# Side-chain substitutions in a minibinder against arsenate reductase

The binder covered a surface of arsenate reductase, an enzyme from Pseudomonadota, where short loops run into helices and an exposed leucine lies among polar and basic residues. The binder, a helical protein of 94 residues, met this surface with its second and third helices. All structures and binding effects described here were computed, and none was measured.

Target sequence: MITIYGIKNCNSMKKAFDWLAANGIEYHFHDYKKSGIDVATLERWASEAGWKKLLNTQGLTWRGLEESEKQDIDAARAIALMVAKPSLIKRPVIEGGRQLLVGLDESAFAAALKD

Starting binder sequence: SVYLSEEELEKRRKKLRKLQKKQVKIFKKKLKRLEKLNKNSDDEEIDEQLEILKDDIDELFEFEDEEELAKFSNLLYEELKDLEKKIRRKQRKQ

At the outset, the binder's Glu51 formed a salt bridge with the target's Lys15, and its Asp55 and Glu59 did so with the target's Arg91. Its Phe72, Leu76 and Glu79 rested against the target's Leu60. Each mutant was compared with the template, meaning the best design up to that point. Substitutions always refer to binder positions.

## 1. Tyrosine in place of Leu75

Tyrosine in place of Leu75 was predicted to diminish binding. The leucine had only grazed the target's Leu60 and Gly64, and the tyrosine found no lasting contact. Nearby hydrogen bonds rearranged, and the binder's Asp56 lost its bond to the target's Leu60 backbone, suggesting that the ring disturbed its neighbours. Leu75 was retained.

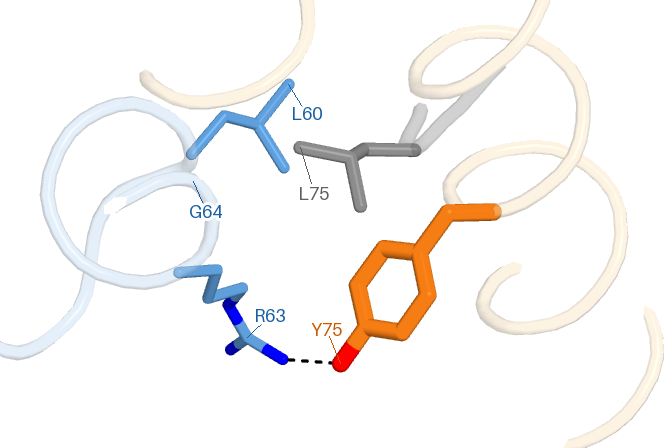
Tyrosine in place of Leu75 near the target's Leu60, Arg63 and Gly64, with the old side chain gray, the new one orange and target residues blue. Dashes in these pictures mark polar contacts in a single prediction; the discussion ignores those that don't recur across predictions.

## 2. Alanine in place of Asp58

With alanine in place of Asp58, predicted binding was essentially unchanged. The aspartate had lain against the target's Asn9 and Cys10 and hydrogen-bonded to its Asn11 backbone, whereas alanine merely brushed Asn9 and Cys10. The aspartate's contacts apparently brought little net benefit. The template stayed as it was.

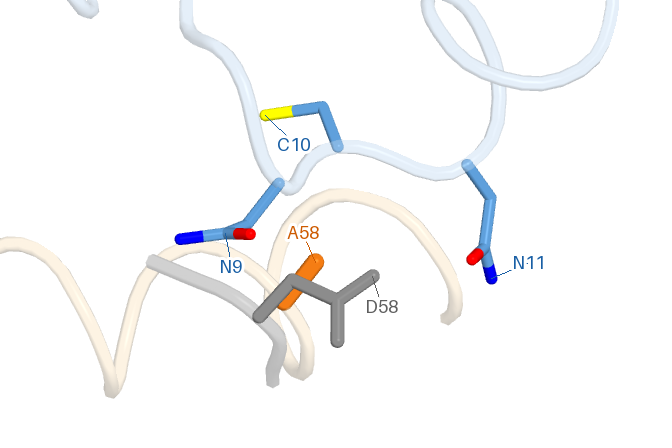
Alanine in place of Asp58, with the target's Asn9, Cys10 and Asn11.

## 3. Methionine in place of Leu76

Methionine in place of Leu76 was predicted to boost binding greatly. Both side chains contacted the target's Leu60, but the longer, unbranched methionine may have fitted it more closely. The binder's Leu53 now reached that leucine too, while its Gln49 hydrogen-bonded to the target's Gln58 backbone and its Glu59 paired with the target's Lys33. This mutant became the template.

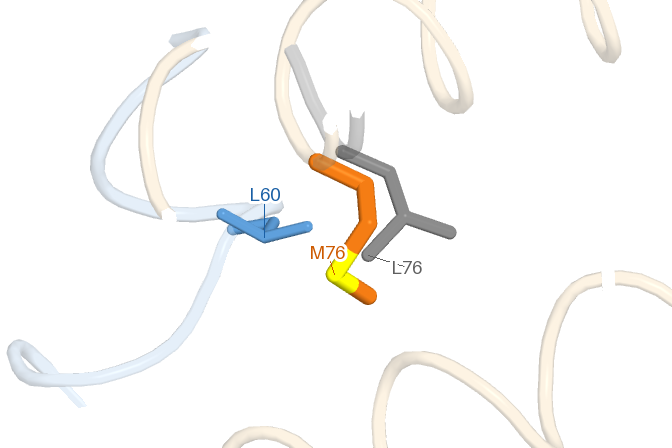
Methionine in place of Leu76, beside the target's Leu60.

## 4. Tyrosine in place of Phe72

Predicted binding was weaker with tyrosine in place of Phe72. The ring kept its contact with the target's Leu60 and added Thr61, but the binder's Leu53 and Glu79 both lost touch with that leucine. In this setting, accommodating the hydroxyl may have loosened the surrounding packing. The substitution was set aside.

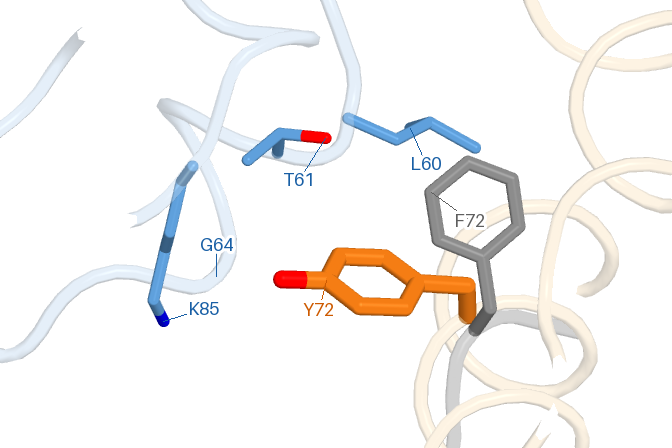
Tyrosine in place of Phe72, with the target's Leu60, Thr61, Gly64 and Lys85.

## 5. Leucine in place of Ile52

Leucine in place of Ile52 gave weaker predicted binding. Either isomer lay against the target's Gln58, but the hydrogen bond from the binder's Gln49 to that residue's backbone disappeared. The altered branching possibly changed how this stretch of helix sat. Ile52 was kept.

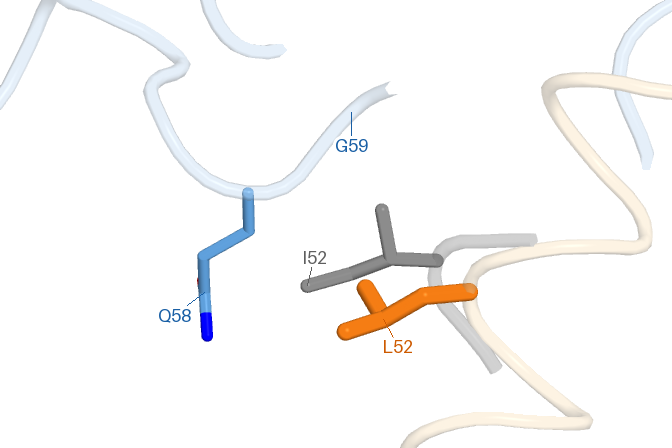
Leucine in place of Ile52, near the target's Gln58 and Gly59.

## 6. Serine in place of Gln49 and tryptophan in place of Asp56

Together, serine in place of Gln49 and tryptophan in place of Asp56 were predicted to diminish binding sharply. Serine lost the glutamine's hydrogen bond to the target's Gln58 backbone. Tryptophan bonded there instead and reached the target's Arg63, but gave up the aspartate's bond to the target's Leu60 backbone. The binder's Asp55 also lost contacts with the target's Cys10 and Asn11. Either substitution could have been responsible, and neither was kept.

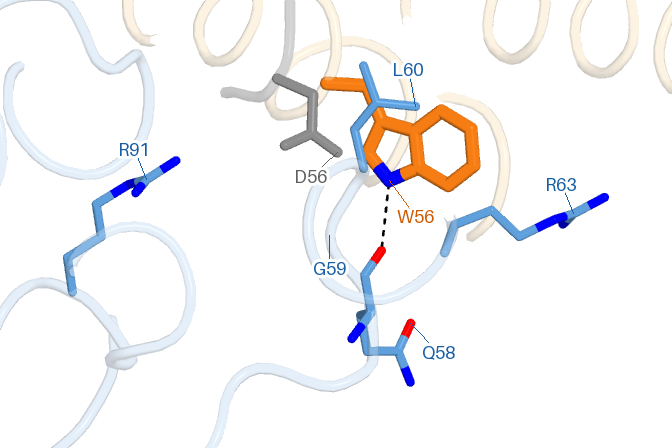
Tryptophan in place of Asp56, with the target's Gln58, Gly59, Leu60, Arg63 and Arg91.

## 7. Glycine in place of Asp58

Glycine in place of Asp58 was predicted to boost binding. Like alanine, it only skimmed the target's Asn9 and Cys10 and lacked the bond to Asn11. The binder's Asp56 gained a salt bridge with the target's Arg91 while losing contact with Gly59. Removing the side chain altogether may have let the helix settle differently, although the contacts did not fully explain glycine's advantage. The template now carried Gly58 alongside Met76.

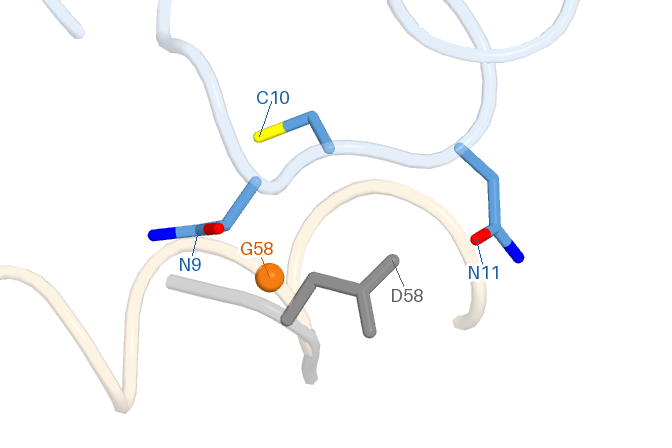
Glycine in place of Asp58, with the target's Asn9, Cys10 and Asn11.

## 8. Tyrosine in place of Lys71

For tyrosine in place of Lys71, predicted binding was weaker. The lysine had made no persistent contact, whereas tyrosine hydrogen-bonded to the target's Gly64 backbone. However, the binder's Leu75 came away from the target's Arg63, and an exposed hydrogen bond may have been poor compensation. Lys71 remained.

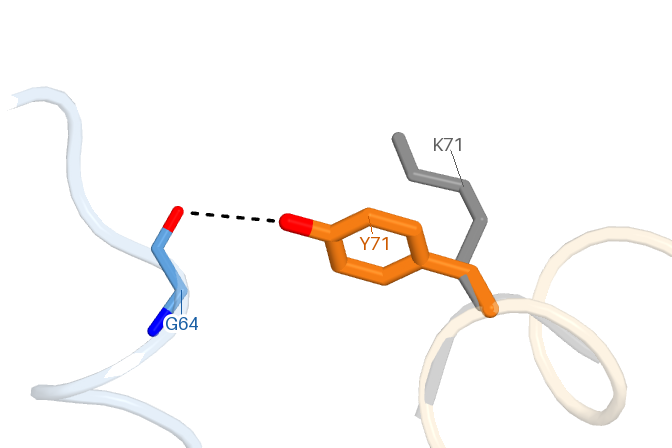
Tyrosine in place of Lys71, beside the target's Gly64.

## 9. Tyrosine in place of both Leu53 and Phe72

Predicted binding was stronger with tyrosine in place of both Leu53 and Phe72. Tyr53 left the target's Leu60 and lightly touched Arg63, while Tyr72 spread across the target's Leu60, Thr61 and Gly64. The binder's Asp56 switched its salt bridge from the target's Arg91 to Arg63, and its Gln49 lost the bond to the target's Gln58.

Tyr72 alone had fared worse on an earlier template, so its effect probably depended on context, and neither tyrosine could be credited separately. Both entered the template.

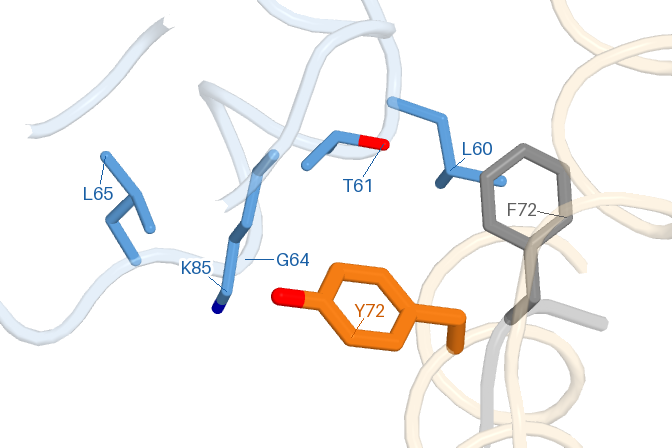
Tyrosine in place of Phe72, with the target's Leu60, Thr61, Gly64, Leu65 and Lys85.

## 10. Isoleucine in place of Leu75

Isoleucine in place of Leu75 left predicted binding about the same. The leucine by then contacted the target's Leu60 and Arg63, and isoleucine preserved only the Leu60 contact. An aliphatic side chain against that leucine seemed sufficient. The template was unaltered.

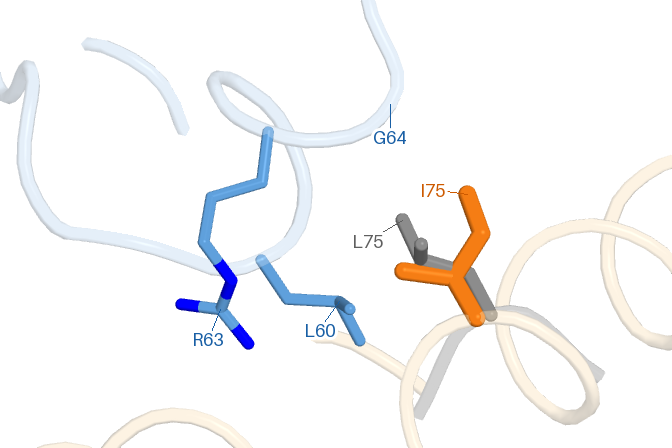
Isoleucine in place of Leu75, with the target's Leu60, Arg63 and Gly64.

## 11. Arginine in place of Lys28 and threonine in place of Glu59

Arginine in place of Lys28, combined with threonine in place of Glu59, made predicted binding much weaker. Arg28, on the first helix, just reached the target's Asn9. The glutamate had hydrogen-bonded to the target's Thr61, paired with Arg91 and contacted Leu60 and Ser87; the shorter, neutral threonine kept only Ser87. The binder's Asp56 moved from the target's Arg63 back to Arg91, and the binder's own Leu60 and Phe63 left the target's Leu60. The cost could not be assigned to one substitution, and both were dropped.

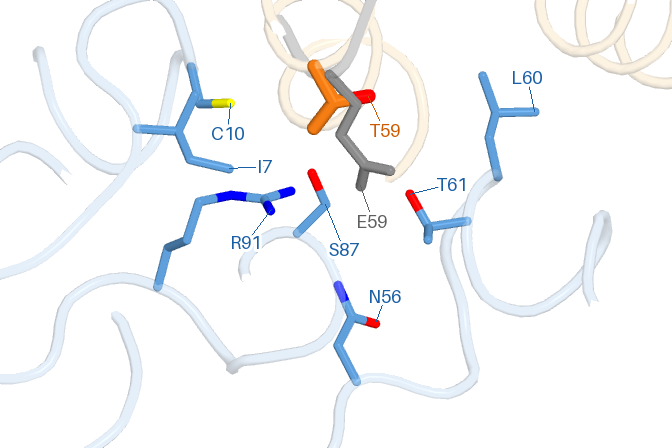
Threonine in place of Glu59, with the target's Ile7, Cys10, Asn56, Leu60, Thr61, Ser87 and Arg91.

## 12. Histidine in place of Phe61

Histidine in place of Phe61 was predicted to diminish binding severely. It still contacted the target's Asn9, but the hydrogen bond from this position's backbone to the target's Lys33 was lost. The binder shifted, gaining hydrogen bonds near the target's Gln58 and Arg63 but breaking salt bridges from its Glu51 to the target's Lys15 and from its Asp56 to the target's Arg63. The larger, less polar phenyl ring may have steadied the binder's placement, and it was retained.

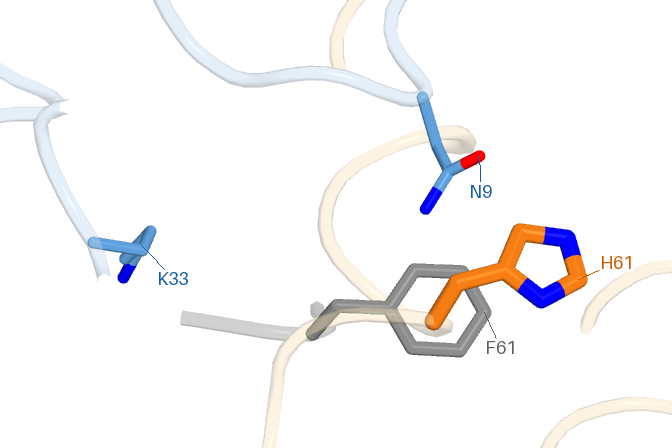
Histidine in place of Phe61, near the target's Asn9 and Lys33.

## 13. Isoleucine in place of Asp56

Predicted binding was far weaker with isoleucine in place of Asp56. Isoleucine still lay against the target's Gly59 and Leu60, but could make neither the hydrogen bond to the Leu60 backbone nor the salt bridge with Arg63. A new bond from the binder's Tyr53 to that arginine did not compensate. As the tryptophan mutant had hinted, this site appeared to need a carboxylate. Asp56 stayed.

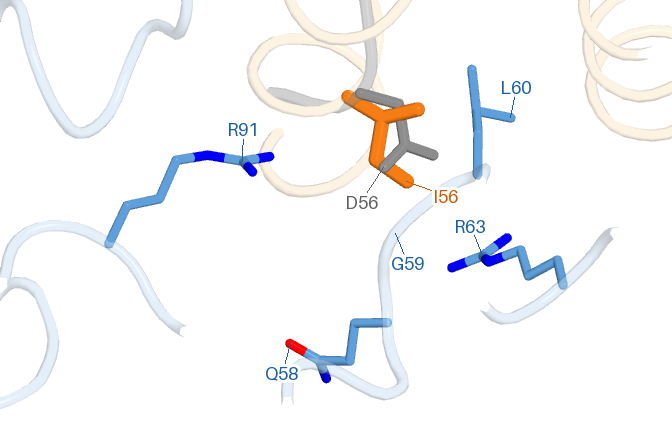
Isoleucine in place of Asp56, with the target's Gln58, Gly59, Leu60, Arg63 and Arg91.

## 14. Threonine in place of Glu59 and isoleucine in place of Leu75

With threonine in place of Glu59 and isoleucine in place of Leu75, predicted binding hardly changed. Thr59 again touched only the target's Ser87, and Ile75 only its Leu60, while the binder's Lys54 gained contact with the target's Asn11. The contacts did not explain why losing the glutamate was tolerated. Unlike in mutant 11, though, the binder's Asp56 kept its salt bridge with the target's Arg63, which may have mattered. Neither substitution was adopted.

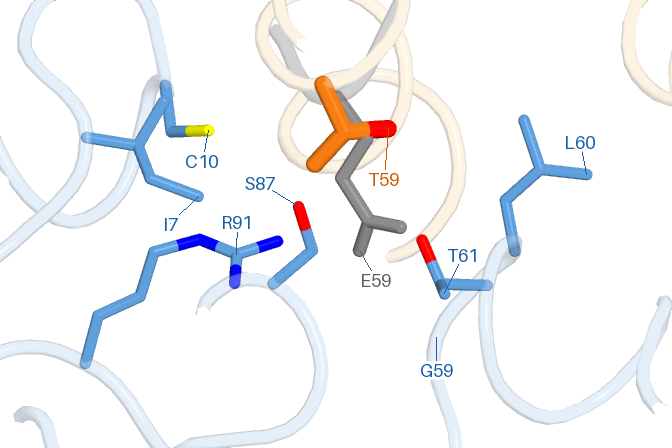
Threonine in place of Glu59, with the target's Ile7, Cys10, Gly59, Leu60, Thr61, Ser87 and Arg91.

## 15. Tryptophan in place of Glu79

Tryptophan in place of Glu79 was predicted to diminish binding markedly. The indole covered the target's Gly59, Leu60 and Arg63, but the glutamate's salt bridge with that arginine vanished, as did the one from the binder's Asp56. Broader contact apparently could not replace charge pairing. Glu79 was preserved.

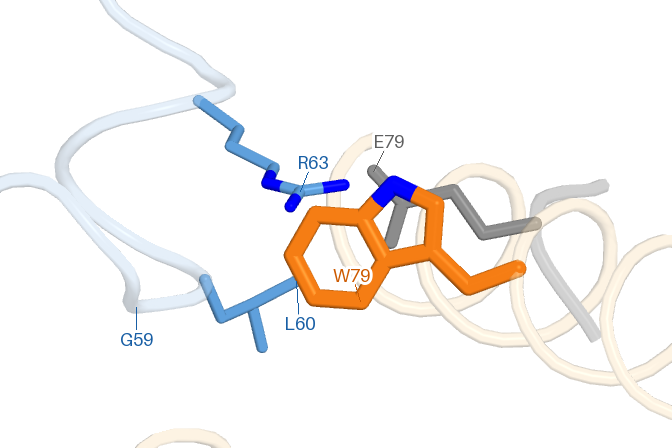
Tryptophan in place of Glu79, with the target's Gly59, Leu60 and Arg63.

## 16. Alanine in place of Glu59

Alanine in place of Glu59 gave weaker predicted binding. It made only faint contact with the target's Cys10, Ser87 and Arg91, forfeiting the bonds to Thr61 and the Arg91 salt bridge. A new salt bridge from the binder's Glu68 to the target's Lys85 did not offset this. Since threonine had been tolerated once, alanine may have left the site underfilled. Glu59 was kept.

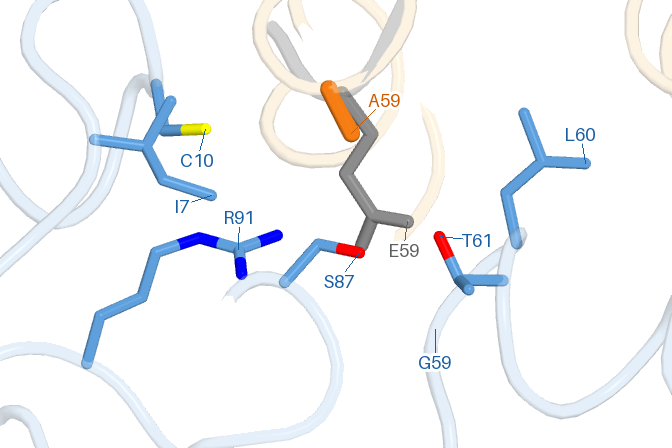
Alanine in place of Glu59, with the target's Ile7, Cys10, Gly59, Leu60, Thr61, Ser87 and Arg91.

## The resulting design and the preferences of the target

The best design was mutant 9, carrying Tyr53, Gly58, Tyr72 and Met76. Its interface was modelled with confidence, and its predicted binding was far stronger than that of the starting binder.

Final binder sequence: SVYLSEEELEKRRKKLRKLQKKQVKIFKKKLKRLEKLNKNSDDEEIDEQLEIYKDDIGELFEFEDEEELAKYSNLMYEELKDLEKKIRRKQRKQ

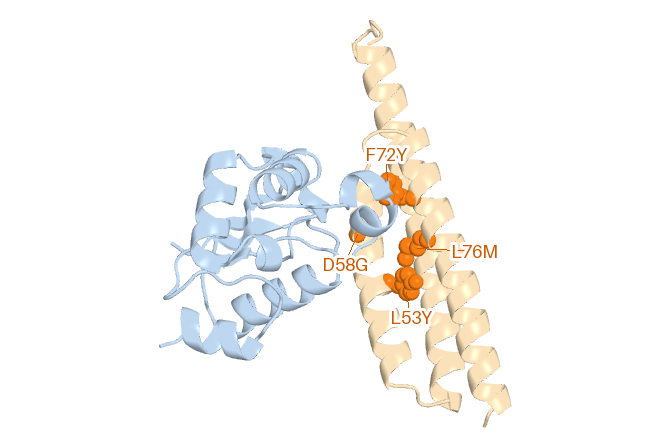
The whole final complex, with the target pale blue, the binder pale orange and side chains that differ from the start as orange spheres.

The predictions favored a largely hydrophobic enclosure for the target's Leu60, formed by the binder's Leu60, Phe63, Tyr72, Leu75 and Met76. Methionine was clearly preferred to leucine at 76, either leucine or isoleucine served at 75, and tyrosine at 72 was favored only in the design that also held Tyr53 and Gly58.

Around this core, the predictions favored acidic side chains facing the target's basic ones, above all the binder's Asp56 and Glu79 against the target's Arg63. Glutamate was the safest choice at binder position 59, opposite the target's Thr61 and Arg91, though not indispensable. The binder's Glu51 and Asp55, which were never varied, paired with the target's Lys15 and Arg91. Near the target's Asn9, glycine suited binder position 58 and phenylalanine position 61.

The predictions argued against hydrophobic replacements for Asp56 or Glu79, histidine at 61, alanine at 59, leucine at 52 and tyrosine at 71 or 75. On this surface, extra contact from a larger side chain was disfavored when it cost a salt bridge or neighbouring packing.